The target is very short patch repair endonuclease, an enzyme that nicks DNA at T:G mismatches. Its binding site spans helices and loops, and combines basic side chains with aromatic and aliphatic ones.

Target sequence: MADKISRDARSANMAKIRSTNTKPEIAVRRMLHAAGYRFRVHRKDLPGKPDIVFPSRMAIVQVHGCFWHRHPDPDCKDAAMPKSRLEYWVPKLARNVERDTESTEALEALGWRVMVVWDCETRRPAEVLERLQEFLGPSGPATSEHPPTT

The starting design is a 92-residue minibinder: QSFKELDLEEALFKMAIFLAESDGFSRWAEMFQDVYDAYVNGEDDEKYVDREFLKELFEEALEELQTNDFDGFSEEQKKEIKEFAKSFIEQE

This is the structural model for those sequences.
């Protein structure tokens, strides 16, 4: 076997890759915070361990990688299937989609509303924020149903 | 001494890390990370991850690099990825 002397260094670097705080997830949290929303993150006690939880609104926002969760938008290049080895990729991605469906159904059965934000959508933050505000309703307690004026 | 003996694990690791440190290419980072884990951990998927599989993966990544879809990379980083991918593809 070739020299694997860097195994420890590889393990440390791979741990950085497996962070639960992805760049798109951070972007969504930043825009929600700037718009005045309060939320909890990474609720491990709920089905699917949702990314962003609004307990007072019974609402959940999941941030999905477009490839790994099969973003259904036909224009999304990030969701493009590889050209080869579909016998490897198709089962893996199908299993993820099945888990997503089961988790969403379980959350809805518990009374939660669930919205998905796809990674590629975070490149257009004004559009994403508008959808989030429509889904969540106005920020802050006892305000009108319209978003606060910026 | 043959340069055709580039370690498949090392090639996968370098590509997975390099892509994960950029802002604009999460699809490929996810793909290379998954393939690396399957190769190193000896899971059921190990029998699908061979030299030809990796060559095809690198070729597809290189094709996408040539269209400048790598928004999170500097031009120097893009050149480095292209050189690495070409070296792997041309090795065998």
């Amino acid at each position: 076997m070739a020299d694997k002397i860097s195994r420890d260094a590889r393990s440390a670097n791979m741990a950085k890759i497996r962070s639960t705080n992805t760049k798109p997830e951070i972007a969504v949290r930043r825009m929600l915070h700037a718009a005045g929303y309060r939320f909890r993150v990474h609720r491990k006690d709920l089905p699917g361990k949702p990314d962003i939880v609004f307990p007072s609104r019974m609402a959940i926002v999941q941030v999905h990688g477009c490839f790994w969760h099969r973003h259904p938008d036909p224009d999304c290049k990030d969701a493009a299937m590889p050209k080869s080895r579909l016998e490897y990729w198709v089962p893996k991605l199908a299993r993820n989609v099945e888990r997503d469906t089961e988790s969403t159904e379980a959350l809805e059965a518990l009374g939660w509303r669930v919205m998905v934000v796809w990674d590629c959508e975070t490149r257009r933050p004004a559009e994403v924020l508008e959808r989030l505000q429509e889904f969540l309703g106005p920020s802050g307690p006892a305000t009108s149903e319209h978003p606060p004026t910026t | 001494q043959s340069f055709k003996e580039l370690d498949l694990e090392e090639a996968l690791f370098k590509m997975a890390i390099f892509l994960a440190e950029s802002d604009g290419f999460s699809r490929w980072a996810e793909m290379f990370q998954d393939v690396y884990d399957a190769y190193v951990n000896g899971e059921d998927d190990e029998k699908y991850v061979d030299r030809e599989f990796l060559k095809e993966l690198f070729e597809e990544a290189l094709e996408e690099l040539q269209t400048n879809d790598f928004d999170g990379f500097s031009e120097e980083q893009k050149k480095e990825i292209k050189e690495f991918a070409k070296s792997f593809i041309e090795q065998e």

All structures and outcomes here are computed, not measured, with each change judged by how a structure prediction model rates the interface. Every design carries substitutions in the binder and is compared with the parent sequence, the best one so far.

## Design 1

D37Q + D45L is predicted to weaken binding greatly. In the parent sequence, Asp37 on helix 2 forms a salt bridge with target Arg18, while Asp45, in a loop, has no steady partner. Removing two negative charges may suit this basic site poorly, but the variant has no reliable pose to confirm that.

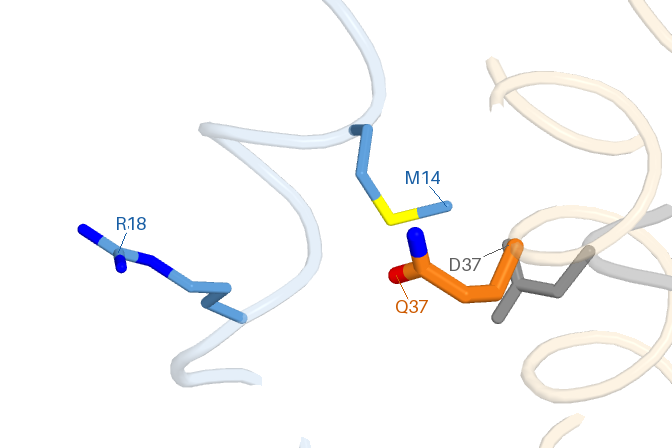
D37Q near target Met14 and Arg18, with the old side chain gray, the new one orange and target residues blue. Here and below, any dashes link polar atoms that lie close in one sampled model; the description keeps to bonds found in a majority of the models.

## Design 2

With D34P + D45N + E56L, the modelled interaction gets weaker. Pro34 keeps contact with target Trp68 but loses Asp34's hydrogen bond to Tyr88 and salt bridge to Lys92. Proline may also distort helix 2. Leu56, on helix 3, trades a salt bridge with target Arg85 for packing against Arg85, Tyr88 and Trp89. Asn45 finds no partner, and the binder shifts position.

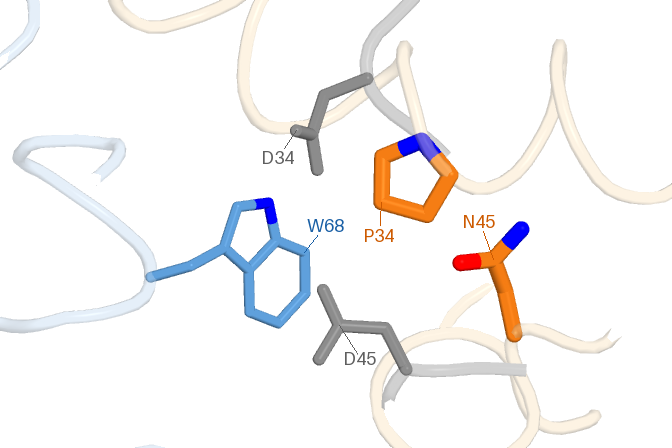
D34P + D45N and target Trp68, with the old binder laid onto the new pose.

## Design 3

E9M + Y36F is expected to reduce affinity sharply, and the model cannot place the variant with confidence. Glu9 on helix 1 normally pairs with target Arg7 and Arg10, which methionine cannot do. Tyr36 lies against target Met14, and phenylalanine keeps its ring but drops the hydroxyl. The lost charge is a plausible cause, though it is not isolated.

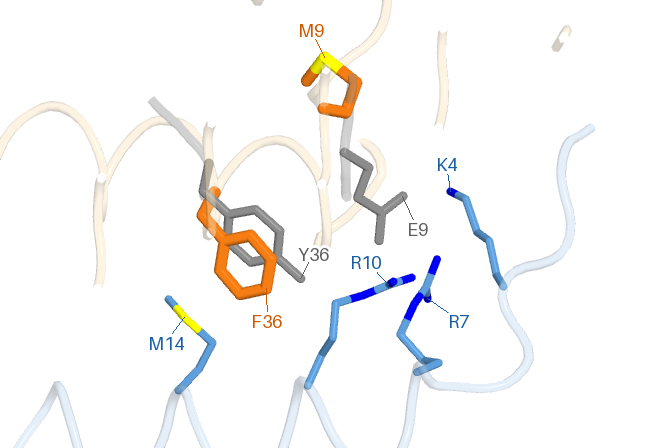
E9M + Y36F laid onto the earlier pose, near target Lys4, Arg7, Arg10 and Met14.

## Design 4

The predicted effect of F13M + F53M is negative. Phe13 on helix 1 covers target Arg10, Asn13 and Met14, whereas methionine reaches only Asn13. Binder Glu9 also loses its bridge to target Arg7. On helix 3, Met53 retains the contacts with target Arg85, Tyr88 and Trp89, so position 13 looks the likelier source of the loss.

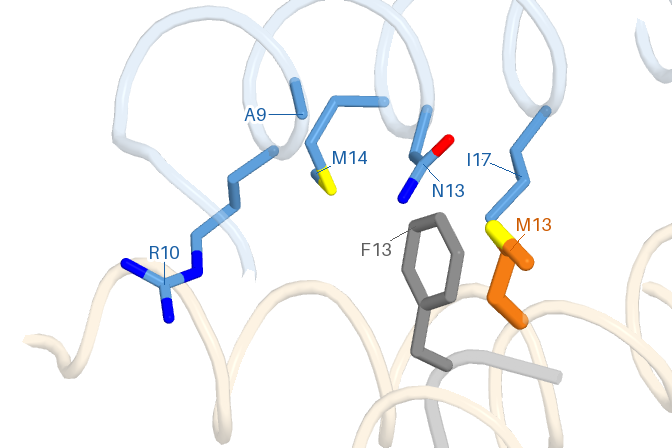
F13M beside target Ala9, Arg10, Asn13, Met14 and Ile17.

## Design 5

S26A + D45F is predicted to bind far worse, with no dependable pose. Neither loop residue has a steady target contact in the parent sequence, so the contacts do not explain the result.

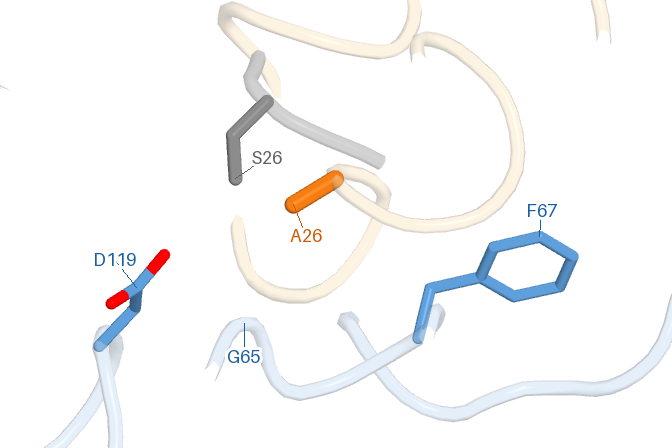
S26A laid onto the earlier pose, near target Gly65, Phe67 and Asp119.

## Design 6

L57V + E60A + D69S makes the modelled interaction much weaker and leaves the placement uncertain. Glu60 on helix 3 rests against target Pro82 and Lys83 and accepts a hydrogen bond from the Lys83 backbone, which an alanine side chain cannot do. Leu57 only grazes target Trp89 and Asp69 has no stable contact, making E60A the leading suspect.

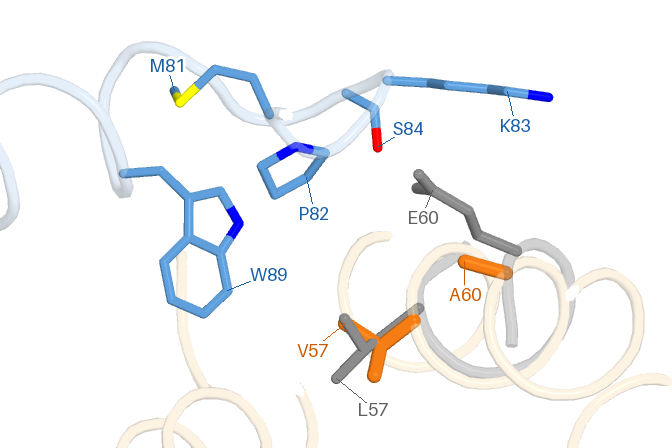
L57V + E60A laid onto the earlier pose, near target Met81, Pro82, Lys83, Ser84 and Trp89.

## Design 7

Y48M + V49I is predicted to strengthen binding. Both original loop residues merely brush the target. Now Met48 packs against target Glu87 and Tyr88, and Ile49 also settles on Tyr88. A flexible chain and a slightly larger branched one appear to fit this ring better, although binder Phe53 loses touch with target Trp89. This design becomes the parent sequence.

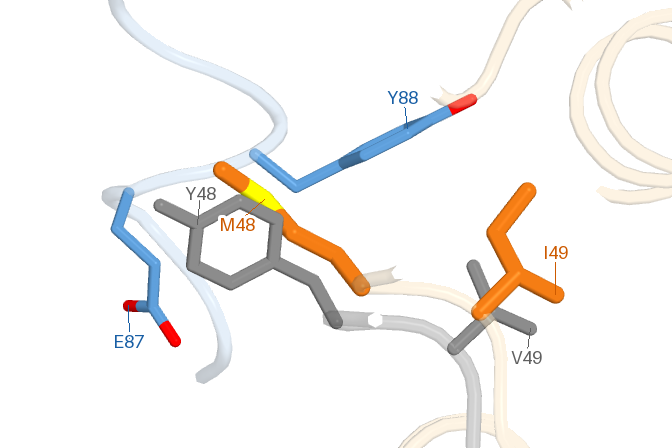
Y48M + V49I beside target Glu87 and Tyr88.

## Design 8

For F13I + R27Y, the predicted effect is negative. Ile13 touches target Asn13 and Ile17 but leaves Arg10 and Met14, and binder Glu9 again parts from target Arg7. On helix 2, Tyr27 keeps contact with target Phe67 and Asp78 but lacks arginine's hydrogen bond to the Ala80 backbone. Either substitution could be responsible.

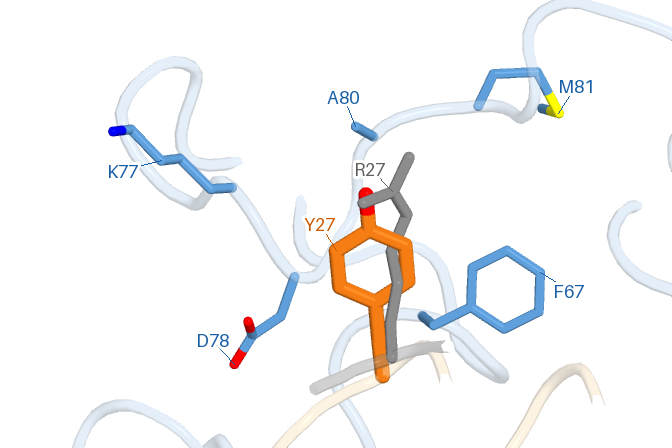
R27Y beside target Phe67, Lys77, Asp78, Ala80 and Met81.

## Design 9

E9Y + E56W is expected to reduce affinity severely, and no credible pose emerges. Bulky neutral rings replace the glutamates that pair with target Arg7 and Arg10 (Glu9) and with Arg85 (Glu56). Aromatics can stack on arginine, but here that apparently does not replace charge pairing.

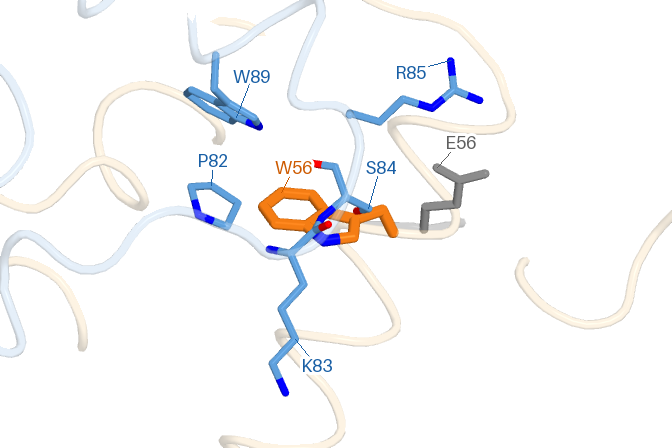
E56W laid onto the earlier pose, near target Pro82, Lys83, Ser84, Arg85 and Trp89.

## Design 10

The modelled interaction gets far weaker with Y36I + F53D, and the binder has no settled position. Tyr36 had covered target Arg10 and Met14, and Phe53 had lain against Arg85 and Tyr88. Both replacements offer less packing surface, and aspartate would probably be costly to bury, even beside an arginine.

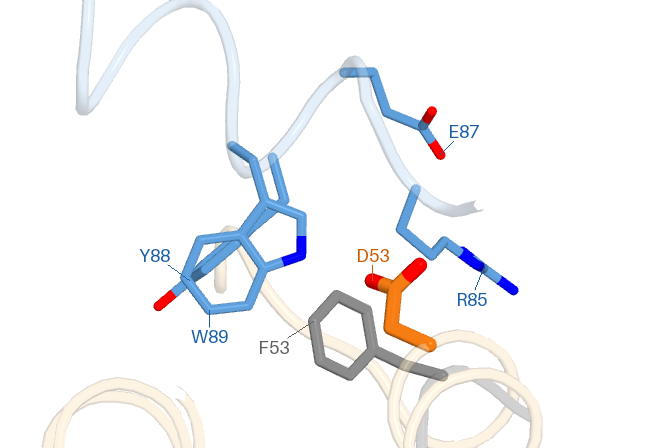
F53D laid onto the earlier pose, near target Arg85, Glu87, Tyr88 and Trp89.

## Design 11

D34N + M48L leaves predicted binding about the same. Asn34 gives up the salt bridge to target Lys92, yet still packs on Trp68 and Lys92 and hydrogen bonds to Tyr88. Leu48 reproduces methionine's contacts. Shape and hydrogen bonding may therefore matter more than charge at position 34. The parent sequence is retained.

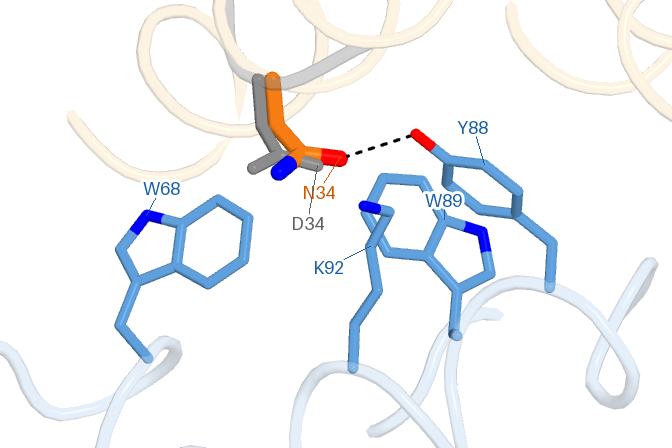
D34N among target Trp68, Tyr88, Trp89 and Lys92.

## Design 12

V40D + F53E + E60D is predicted to bind much worse and cannot be placed reliably. Val40 on helix 2 only skims target Arg7 and Ser11, while position 53 again exchanges a packing ring for an acid. Asp60 keeps its charge but may be too short for Glu60's hydrogen bonds to target Ser84 and the Lys83 backbone. The three effects cannot be separated.

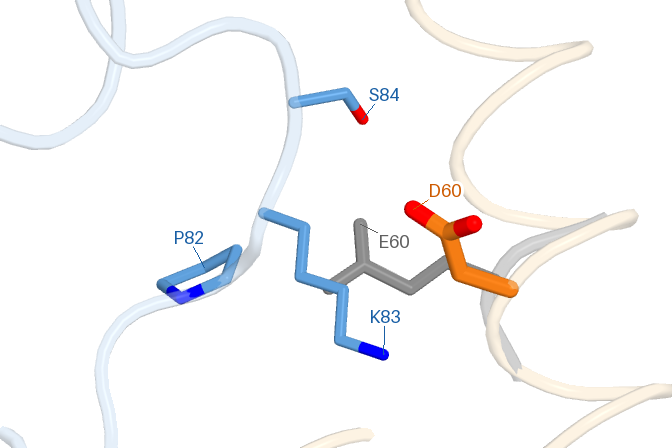
E60D laid onto the earlier pose, near target Pro82, Lys83 and Ser84.

## Design 13

D50E + E60R has a strongly negative predicted effect, with no trustworthy pose. Asp50, in a loop, makes only marginal contact with target Arg85 in the parent sequence, and its replacement is conservative. Arg60 would put a positive charge near target Lys83 and cannot accept a backbone hydrogen bond, so it is the more probable cause.

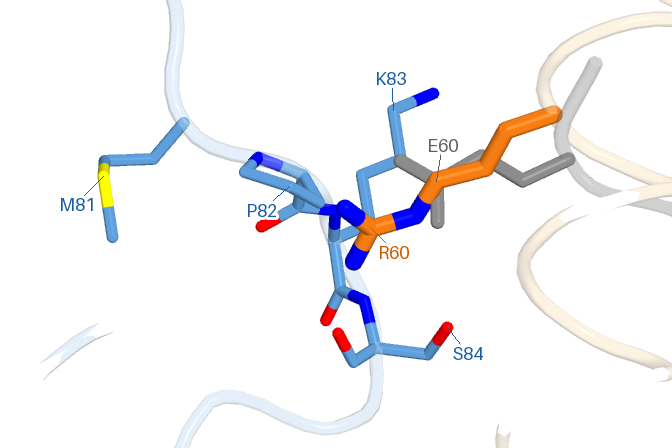
E60R laid onto the earlier pose, near target Met81, Pro82, Lys83 and Ser84.

## Design 14

With A16I + M48R, expected affinity is essentially unchanged. Ile16 on helix 1 adds target Ile17 to its contact with Met14, while Arg48 keeps Glu87 but leaves Tyr88. The gain and loss may cancel, or both positions may simply be tolerant. Neither substitution is kept.

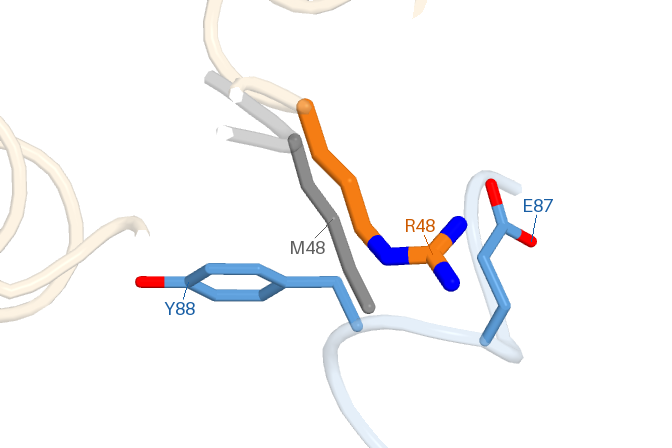
M48R beside target Glu87 and Tyr88.

## Design 15

I17V + Q33A + A38T is expected to enhance affinity. On helix 2, Ala33 meets target Met14, Ile17 and Arg18, where glutamine met only Met14, suggesting that a small residue lets the helices nestle together. Thr38 turns a glancing contact with target Tyr88 into packing and a hydrogen bond. Binder Val17 makes lighter contact than the isoleucine it replaces. Individual contributions are unknown, and all three enter the parent sequence.

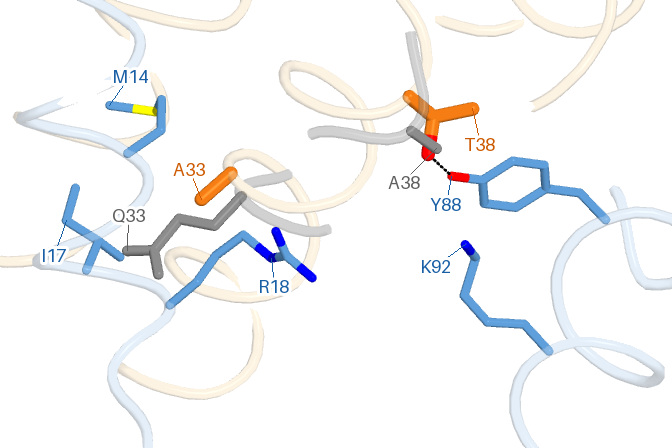
Q33A + A38T near target Met14, Ile17, Arg18, Tyr88 and Lys92.

## Design 16

D34Q + D44F is predicted to weaken binding substantially. In the parent sequence, Asp34 bridges target Arg18 and Lys92 and hydrogen bonds to Tyr88. Gln34 keeps only the packing on Trp68, and the pose shifts. Since asparagine was tolerated earlier, extra length may be the problem. Phe44, in a loop, has no steady contact, though it could act indirectly.

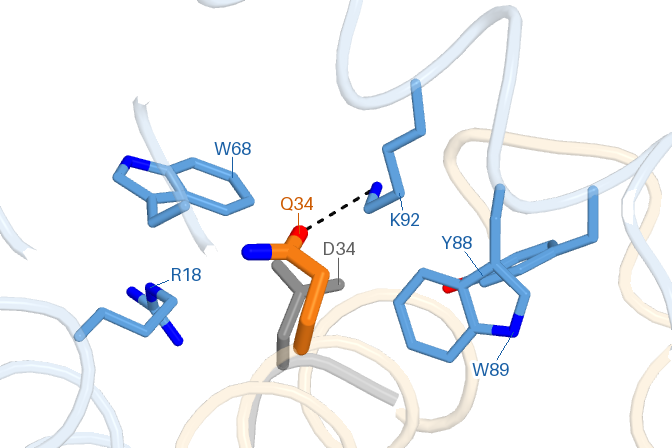
D34Q among target Arg18, Trp68, Tyr88, Trp89 and Lys92.

## Design 17

Under E30V + D37E, the modelled interaction gets stronger. Val30 on helix 2 gives up a hydrogen bond to target Trp68 but packs against Arg18, Phe67 and Trp68, a setting that plausibly suits a nonpolar residue. Glu37 trades the Arg18 salt bridge for a hydrogen bond to target Ser11 and packing along Ser11, Met14, Ala15 and Arg18. Binder Glu10 takes over target Arg10 from Glu9. Both substitutions are kept.

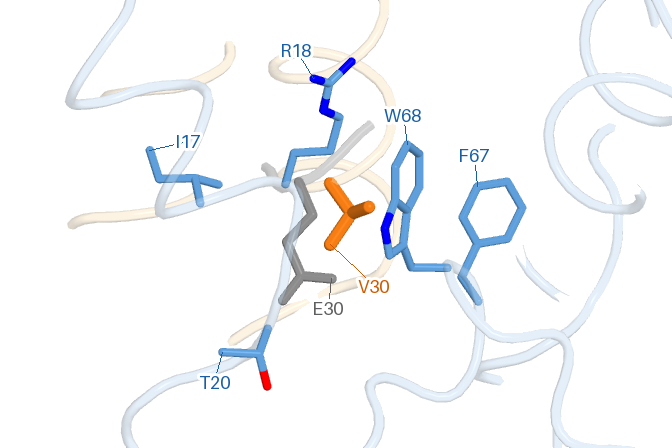
E30V near target Ile17, Arg18, Thr20, Phe67 and Trp68.

## What the target favors

Design 17 is the best overall, with a confidently modelled interface and far stronger predicted binding than the start. It carries I17V + E30V + Q33A + D37E + A38T + Y48M + V49I.

Final sequence: QSFKELDLEEALFKMAVFLAESDGFSRWAVMFADVYETYVNGEDDEKMIDREFLKELFEEALEELQTNDFDGFSEEQKKEIKEFAKSFIEQE

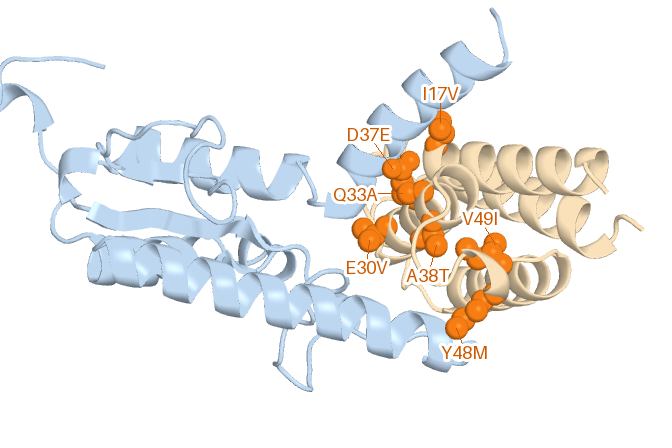
The final complex, with the target pale blue, the binder pale orange and side chains that differ from the start as orange spheres.

Because substitutions were always made in groups, preferences at single positions remain inferences. The predictions favor a closely packed helix 2: valine at 30 and methionine at 31 against target Phe67, a small residue at 33, and glutamate at 37 along the helix bearing target Met14. Target Tyr88 is best served by a short hydrogen-bonding residue at 34, threonine at 38 and nonpolar side chains at 48 and 49, although 48 is fairly permissive. Rings at binder positions 13, 36 and 53 supply further packing.

Around this core, the predictions favor glutamates at 9 and 56 facing target arginines, and Glu60 and Arg27 bonding to the target's backbone. Binder Asp45, which eventually pairs with target Arg95, is also worth keeping, as every design replacing it fares worse. The changes to avoid are removing these outer acids, shortening or reversing the charge of Glu60, giving up the ring at 13, placing an acid at 53, and putting proline or glutamine at 34.